Editing an antibody Fv against a DUF493 protein

The target is a DUF493 domain-containing protein from Chloroflexota: MTEVDKSELRYPIVFPIKVIGLDEPDFEDFAVEIVRRHVPELLEENILSRLSSGEKYRSVSFQFIAESRAQVDELYAELTSHKRVLMIL

The starting binder is an antibody Fv: VH: QVQLVQSGAEVKKPGASVKVSCKASGYTFTQALMEWVRQAPRQGLEWMGEIDNYDGDTRLNQKFKDRVTMTRDTSTSTVYMELSSLRSEDTAVYYCARNLGVLIGDYWGQGTLVTVSS VL: DIVMTQTPLSLSVTPGQPASISCRSSQSLLQPDGDSLLYWYLHKPGQPPQLLIYEASYRFSGVPDRFSGSGSGTDFTLKISRVEAEDVGVYYCMQSWQYPYTFGGGTKVEIK

This is the structural model for those sequences.
């Protein structure tokens, strides 16, 4: 039996995501808190925060095991529901 | 803390194969990728490929075509790179390096010298 | 494949003097967020390579602040404000914009 698109059936996978917003004192903690609600096993070694050139924006990168498409969709939906999140890559 | 420990030096004849191991410790093996990079004498660094330690999926440099295979064993936290049909120009130091997404090569193995000579 | 061109091929520097290394890519490495997928490594004699700069301008943890990266898109620069003896080695840029990842040809830095 041949599947039409096998790439969609490859969960769990190592999943990268970058969350960008204005560099406010608590932006990193804000982003980390949201991601941890969807990825309770998120490891500190898989979180990287840095201040953009010009020191206006903060970029917080995450890499974790995504267990399902539903998990990723729910994480993305929560992140984009917040106006503080300017971009997700 | 984080360590990548590679297998020892190898001397091979043309046409043989070599399998280099890279044992990881001090971090969660399956939540990272592993890069393989080599350096031939008097040459620069050359990317050979990467492996996703979770599912074993690979991206290989087509320069090596079907000569390179990368695998991992999650029970021993070890990545393997096998290069077949060896040629003298494959003489090089082979490195494994961790990839955490944005941080690529934040830790490297000590290198494995592979010498191919007749 | 993306071609990474480094200049110069070598530098001979008096201790305490600045050094500047250029890396140019054949295609833009720019991401939508303004970061570029460009990395700098130092390969010291007798050691594995080590990461200095990630995404063009961010200093990796533990790297002295005399190292700085700049540039965007296709033109990148690594600067060492005051070269020290432990900075001797070959410097490489690398792109991770697309497979295969490719390195520049390297810049050898020596002390006069």
């Amino acid at each position: 039996m041949t599947e039409v698109d096998k790439s969609e059936l490859r969960y769990p996978i190592v999943f990268p995501i970058k969350v960008i917003g204005l560099d406010e004192p608590d932006f990193e903690d804000f982003a980390v808190e949201i991601v941890r609600r969807h990825v309770p096993e998120l490891l500190e070694e898989n979180i990287l925060s840095r201040l953009s050139s010009g020191e206006k924006y903060r970029s917080v990168s995450f890499q974790f095991i995504a267990e399902s498409r539903a998990q990723v969709d729910e994480l993305y939906a929560e992140l984009t529901s917040h106006k503080r999140v300017l971009m997700i890559l | 803390q984080v360590q990548l420990v590679q297998s020892g030096a190898e001397v091979k004849k043309p046409g043989a194969s070599v399998k280099v191991s890279c044992k990881a410790s001090g971090y969660t093996f399956t939540q990272a990728l592993m890069e393989w990079v080599r350096q031939a004498p008097r040459q620069g660094l050359e990317w050979m490929g990467e492996i996703d330690n979770y599912d074993g999926d690979t991206r290989l440099n087509q320069k090596f075509k079907d000569r390179v295979t990368m695998t991992r064993d999650t029970s021993t936290s070890t990545v393997y790179m096998e290069l077949s049909s060896l040629r003298s120009e494959d003489t090089a130091v082979y490195y494994c390096a961790r990839n955490l997404g944005v941080l690529i090569g934040d830790y490297w193995g000590q290198g494995t010298l592979v010498t191919v000579s007749s | 494949d993306i071609v990474m061109t480094q200049t110069p091929l070598s530098l001979s520097v008096t201790p305490g003097q600045p050094a500047s290394i250029s890396c140019r890519s054949s295609q833009s490495l720019l991401q939508p967020d303004g970061d570029s997928l460009l990395y700098w490594y130092l390969h010291k004699p007798g050691q594995p390579p080590q990461l200095l700069i990630y995404e063009a301008s961010y200093r990796f943890s533990g790297v002295p602040d005399r190292f700085s990266g700049s540039g965007s898109g296709t033109d990148f620069t690594l600067k060492i404000s005051r070269v020290e003896a432990e900075d001797v080695g070959v410097y490489y840029c690398m792109q991770s914009w697309q497979y295969p990842y490719t390195f520049g040809g390297g810049t050898k830095v020596e002390i006069k």

HC and LC mark the binder's heavy and light chains, each numbered sequentially rather than by an antibody scheme. Residues without a chain label belong to the target. All structures here are modelled, so every effect on binding is a prediction, not a measurement.

The site spans the target's strands and neighbouring loops. The HC loops cover nonpolar Pro12, Val14, Leu43, Leu48 and Ile65 and hydrogen-bond to Glu45, Asn46 and Gln63. The LC meets Ile20 and Leu89 and sets acidic side chains against Lys18 and Arg50. Each step is compared with the incumbent, the best design so far.

1. What do HC Gln31→His and HC Ala32→Ser do in CDR-H1? Result: The pair is predicted to be beneficial and becomes the incumbent. HC His31 lies against Leu43 and Ile65 as the glutamine does, and keeps the backbone hydrogen bond to Gln63, but now bonds to Asn46 through its backbone. HC Ser32 only grazes Val14 and Gln63. The flat ring may suit this nonpolar patch, though neither edit is isolated.

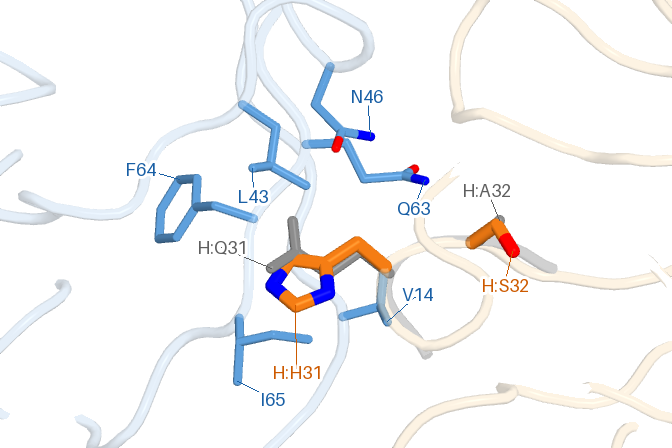
HC Gln31→His and HC Ala32→Ser, with old side chains gray, new ones orange, and target residues including Leu43, Asn46 and Ile65 blue. Only one of the repeated predictions is pictured each time, with dashes for its possible hydrogen bonds; some don't hold up in repeat predictions, and the text doesn't count them.

2. What if HC His31→Gln is combined with HC Gly105→Leu? Result: This is predicted to be strongly deleterious. The variant has no reliable pose, so its contacts cannot be read. HC Gly105 has no lasting contact with the target, but since the start docks with HC Gln31, the likelier cause is a leucine disturbing the shape of CDR-H3.

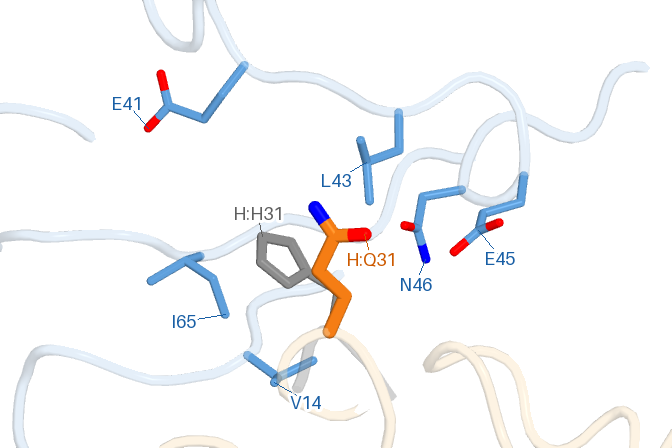
HC His31→Gln, overlaid on the incumbent's pose near Leu43, Asn46 and Ile65.

3. How do HC Asp55→Ser and LC Pro32→Leu fare? Result: They are predicted to be beneficial, and both carry forward. LC Leu32 keeps the proline's contact with Leu89 and also reaches Met87. HC Ser55 stays at the margin near Pro12 and Ile13, while HC Leu33 gains packing against Val14. Broader nonpolar contact plausibly explains the gain.

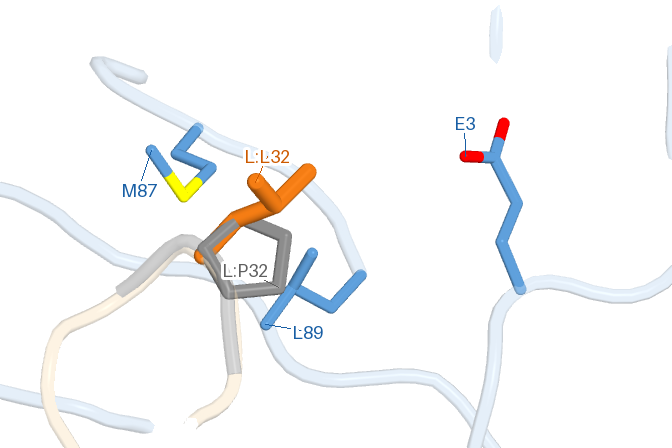
LC Pro32→Leu beside Met87 and Leu89.

4. What follows from HC Val102→Ser with LC Trp97→Tyr? Result: The effect is predicted to be neutral, so the incumbent stays. HC Ser102 exchanges packing against Leu48 and Arg50 for hydrogen bonds to Arg50 and Ser61, perhaps an even trade. Either ring at LC 97 rests on Thr2. Lys18 gains a hydrogen bond from LC Gln31 but loses packing from LC Asp33.

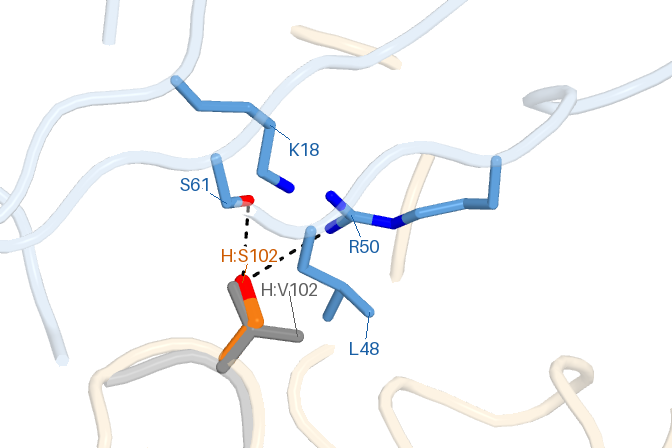
HC Val102→Ser among Leu48, Arg50 and Ser61.

5. What about HC Leu100→Ile and LC Gln31→Ala? Result: Together they are predicted to be deleterious. HC Ile100 sits more firmly against Glu45 and Asn46, and LC Ser96 gains a backbone hydrogen bond with Met1. The short LC Ala31, however, gives up the glutamine's contact with Leu89, which may outweigh those gains.

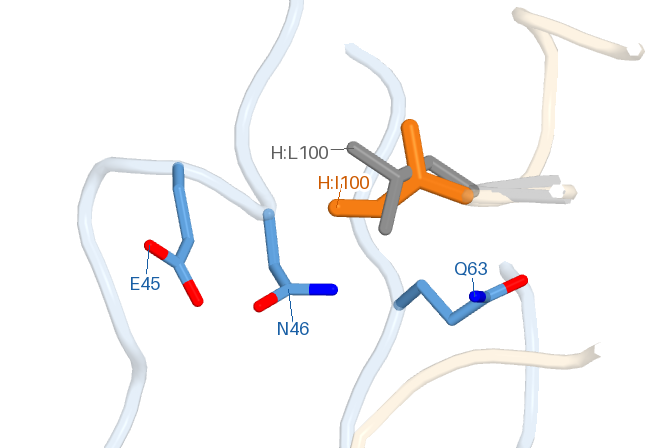
HC Leu100→Ile near Glu45, Asn46 and Gln63.

6. How does the interface take HC Ser55→Tyr and LC Tyr58→Pro? Result: The combination is predicted to be strongly deleterious. HC Tyr55 packs against Arg10 and Pro12 and hydrogen-bonds to Arg10, while LC Pro58 keeps Arg50 but loses Ser52. HC His31 also loses its bond to Gln63, and HC Val102 its contact with Arg50. Proline may distort CDR-L2, or the new tyrosine may nudge the binder out of place.

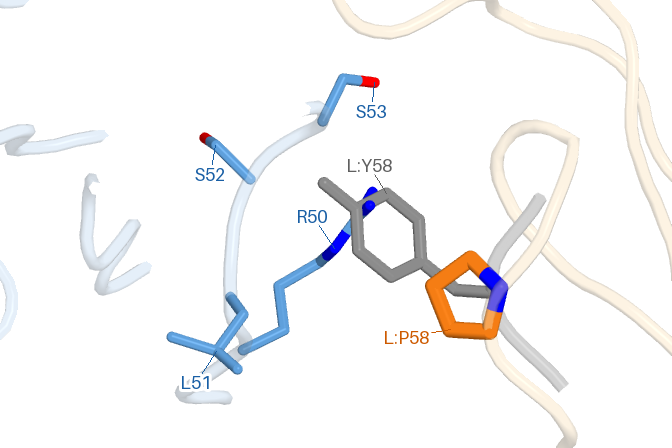
LC Tyr58→Pro beside Arg50 and Ser52.

7. What happens with HC Ser32→Phe and LC Tyr58→Leu? Result: This step is predicted to be neutral. HC Phe32 reaches Glu45 and Asn46, and HC Leu100 settles against Asn46 and Gln63. LC Leu58 holds Arg50 but not Ser52. Gains and losses may cancel, which suggests that the Ser52 contact is dispensable.

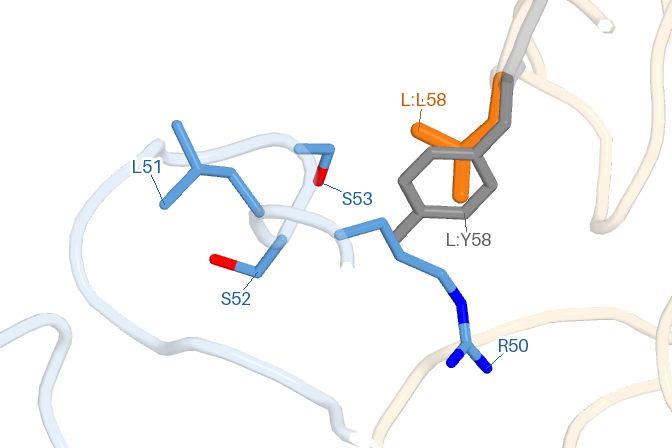
LC Tyr58→Leu beside Arg50 and Ser52.

8. Where do HC Thr30→Arg and LC Tyr54→Phe lead? Result: The edits are predicted to be deleterious. Either residue at HC 30 only brushes Val14 and Ile65, and the framework ring at LC 54 still covers Leu48 and Arg50 without its hydroxyl. HC Val102 even gains contact with Ser61. The contacts do not explain this outcome.

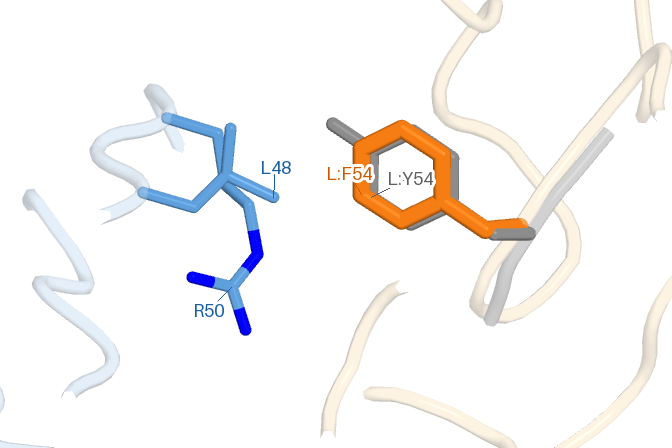
LC Tyr54→Phe next to Leu48 and Arg50.

9. What is the effect of HC Thr28→Arg with LC Tyr54→Asp? Result: It is predicted to be neutral. HC Arg28 keeps the Leu43 contact and the backbone bond to Glu45, but loses the threonine's side-chain hydrogen bond. LC Asp54 replaces ring packing on Leu48 and Arg50 with a salt bridge to Arg50. That charge pairing may offset the packing lost here and at neighbouring positions.

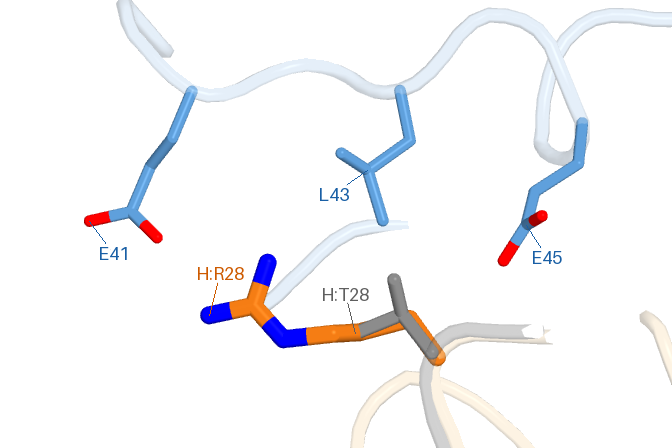
HC Thr28→Arg near Glu41, Leu43 and Glu45.

10. What do LC Gln31→Ser and LC Leu32→Ser do in CDR-L1? Result: The serines are predicted to be deleterious. The binder adopts a different pose, with LC Ser31 skimming Arg50 and LC Ser32 bonding to the Ser49 backbone. Both positions leave Leu89, and LC 32 also leaves Met87, so this nonpolar patch probably helps orient the binder.

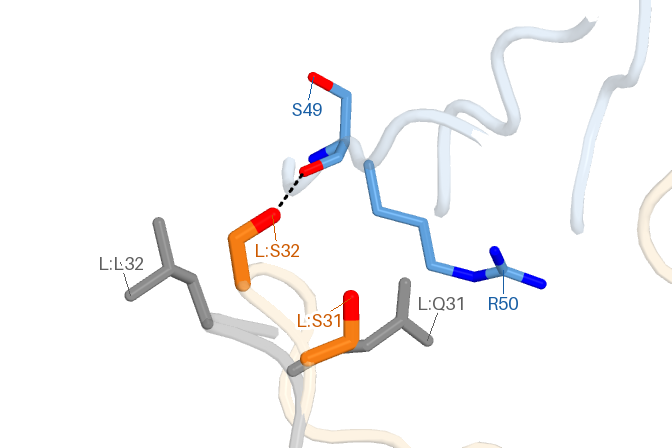
LC Leu32→Ser and LC Gln31→Ser near Ser49 and Arg50, with the old binder overlaid on the new pose.

11. How do HC Thr28→Phe and HC Val102→Leu compare with the incumbent? Result: They are predicted to be strongly deleterious. HC Phe28 loses the side-chain hydrogen bond to Glu45, while HC Leu102 keeps Leu48 and Arg50 and adds Ser61. Neutral step 9 loses the same bond, so the contacts offer no clear cause. Excess bulk at either position is possible.

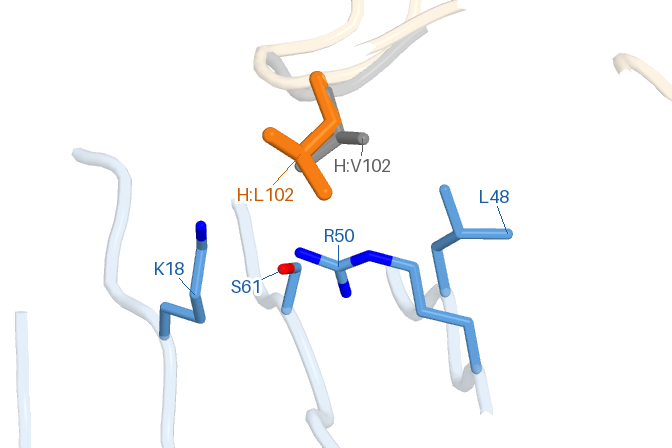
HC Val102→Leu among Leu48, Arg50 and Ser61.

12. What if HC Leu100→Ile comes with LC Asp33→Ser? Result: This pairing is predicted to be strongly deleterious. No dependable pose emerges. In the incumbent, LC Asp33 forms a salt bridge with Lys18 and lies against Ile20 and Leu89, and serine cannot supply that charge. Because the binder still docks with HC Ile100 in step 5, losing the aspartate is the likelier cause.

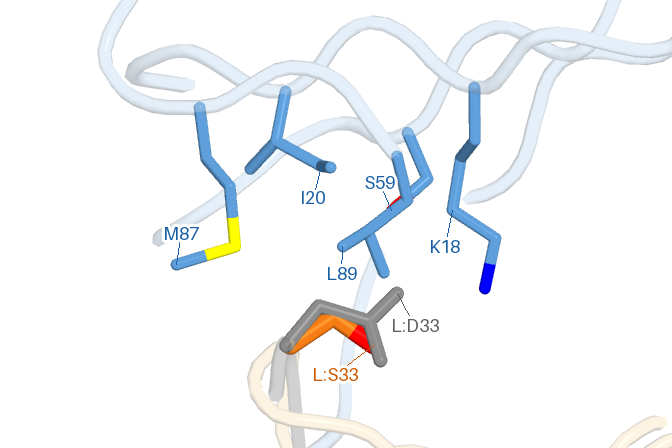
LC Asp33→Ser, overlaid on the incumbent's pose near Lys18, Ile20 and Leu89.

13. What comes of HC Asp52→Gln and HC Val102→Ser? Result: The change is predicted to be neutral. HC Gln52 preserves both the packing against Val14 and the hydrogen bond to its backbone, suggesting that charge is unnecessary here. HC Ser102 again trades packing for hydrogen bonds to Arg50 and Ser61.

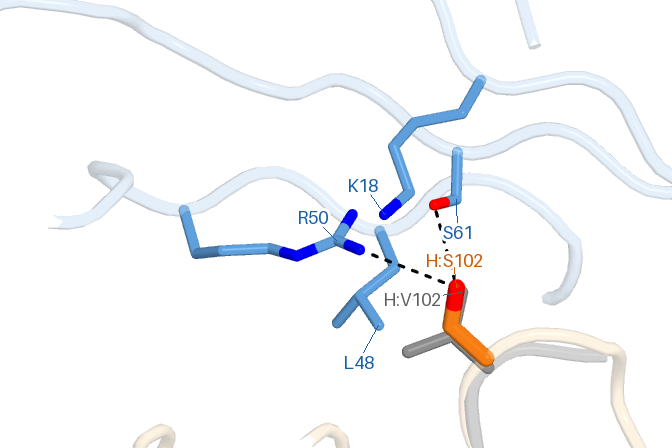
HC Val102→Ser with Lys18, Leu48, Arg50 and Ser61.

14. How does CDR-H1 respond to HC Tyr27→Phe and HC Ser32→Gly? Result: These edits are predicted to be strongly deleterious. Both positions keep their faint contacts, HC 27 with Glu45 and HC 32 with Val14 and Gln63, but neighbouring HC Leu33 comes away from Val14. A flexible glycine or a missing hydroxyl may loosen the loop, though the contacts alone explain little.

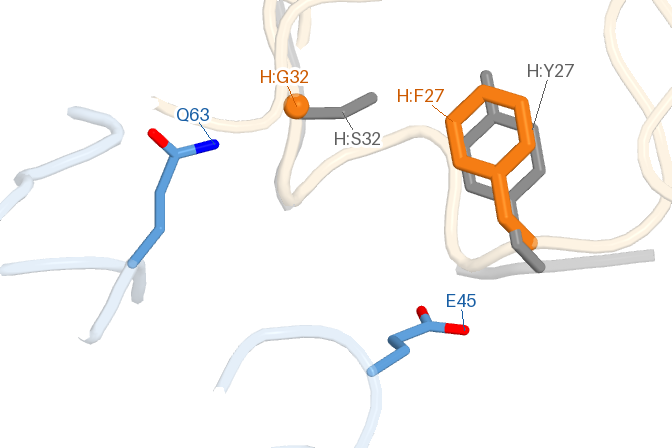
HC Ser32→Gly and HC Tyr27→Phe near Glu45 and Gln63.

15. What about HC Tyr54→Phe with LC Glu55→Arg? Result: The step is predicted to be strongly deleterious. The variant cannot be placed reliably on the target. In the incumbent, LC Glu55 forms salt bridges with Lys18 and Arg50, both of which an arginine should repel. That seems a likelier cause than removing a hydroxyl from the HC ring that covers Pro12 and Ile65.

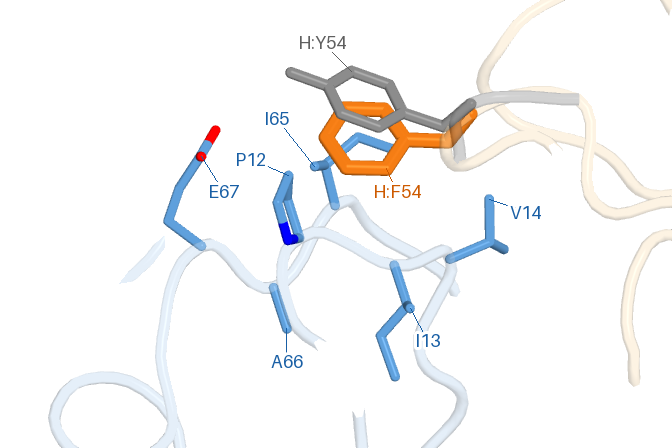
HC Tyr54→Phe, overlaid on the incumbent's pose near Pro12 and Ile65.

16. How do HC His31→Tyr and HC Val102→Met fare? Result: Jointly they are predicted to be strongly deleterious. HC Tyr31 adds packing on Glu41 and Asn46 but lacks a hydrogen bond that the incumbent's histidine makes to Glu41. HC Met102 extends to Lys18 and Ser61, while LC Asp33 loses packing on Lys18 and LC Tyr54 on Arg50. As in step 11, a larger residue at HC 102 may crowd its neighbours.

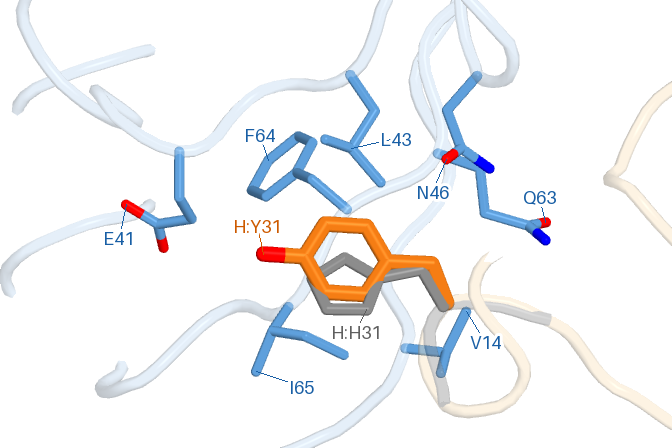
HC His31→Tyr among Glu41, Leu43, Asn46 and Ile65.

17. What follows from HC Leu100→Met and LC Trp97→Lys? Result: The pair is predicted to be beneficial and joins the incumbent. HC Met100 rests against Asn46, which the leucine only grazes. LC Lys97 trades the tryptophan's contact with Thr2 for packing, a backbone hydrogen bond and a salt bridge with Glu3. Matching this acidic residue plausibly helps, although the methionine may contribute too.

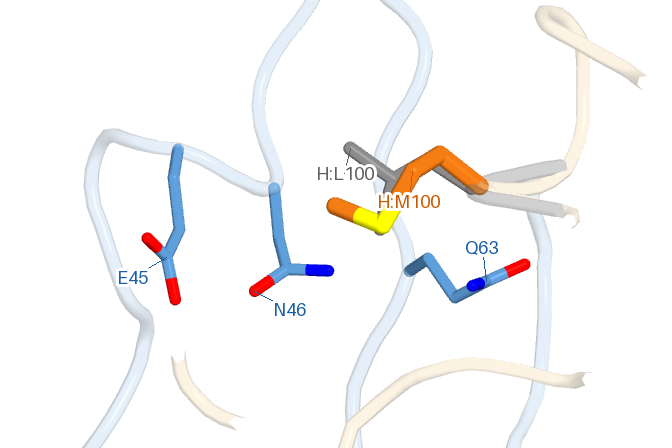
HC Leu100→Met near Glu45, Asn46 and Gln63.

18. What happens with LC Tyr54→Arg and LC Tyr58→Trp? Result: They are predicted to be deleterious. LC Trp58 spreads from Arg50 onto Leu51, Ser52 and Ser53. LC Arg54, however, gives up the tyrosine's packing and puts a positive charge beside Arg50, which also loses contact with HC Val102. Repulsion probably outweighs the larger ring's reach.

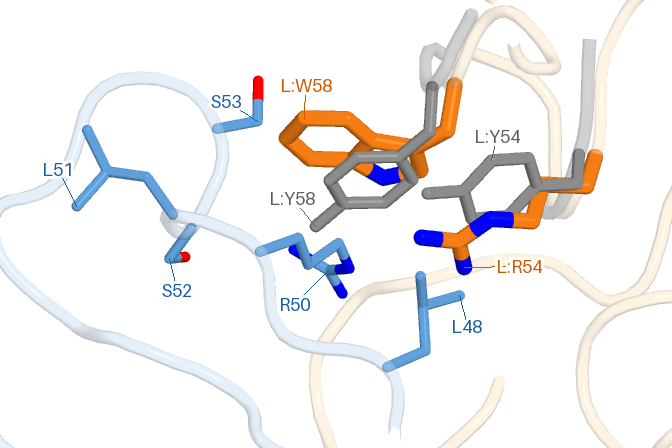
LC Tyr58→Trp and LC Tyr54→Arg around Leu48, Arg50 and Ser52.

The best design comes from step 17 and is predicted to be far better than the start, with a confidently modelled interface. It carries HC Gln31→His, HC Ala32→Ser, HC Asp55→Ser, HC Leu100→Met, LC Pro32→Leu and LC Trp97→Lys.

Its sequence is: VH: QVQLVQSGAEVKKPGASVKVSCKASGYTFTHSLMEWVRQAPRQGLEWMGEIDNYSGDTRLNQKFKDRVTMTRDTSTSTVYMELSSLRSEDTAVYYCARNMGVLIGDYWGQGTLVTVSS VL: DIVMTQTPLSLSVTPGQPASISCRSSQSLLQLDGDSLLYWYLHKPGQPPQLLIYEASYRFSGVPDRFSGSGSGTDFTLKISRVEAEDVGVYYCMQSKQYPYTFGGGTKVEIK

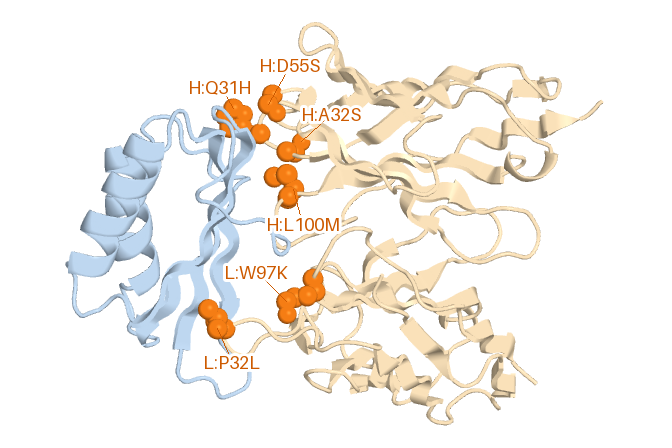
The final complex, with the target pale blue, the binder pale orange and side chains that differ from the start as orange spheres.

The predictions favor a binder that matches this target's charges: acidic LC Asp33, LC Asp35 and LC Glu55 around Lys18 and Arg50, and basic LC Lys97 at Glu3. They also favor covering its nonpolar patches, with LC Leu32 on Leu89, HC His31 on Leu43 and Ile65, HC Leu33 on Val14, HC Tyr54 on Pro12 and Ile65, and HC Val102 and HC Leu103 on Leu48. Backbone hydrogen bonds from the HC loops to Glu45, Asn46 and Gln63 complete the modelled interface.

Serine at HC 102, glutamine at HC 52, aspartate at LC 54 and leucine at LC 58 appear tolerated. The predictions disfavor arginine at LC 54 or LC 55, loss of the acid at LC 33, small side chains at LC 31 and LC 32, and residues larger than valine at HC 102. They also warn against edits that could reshape a loop, such as glycine at HC 32, leucine at HC 105 or proline at LC 58. Because every edit comes in a pair, each of these single-position preferences remains an inference.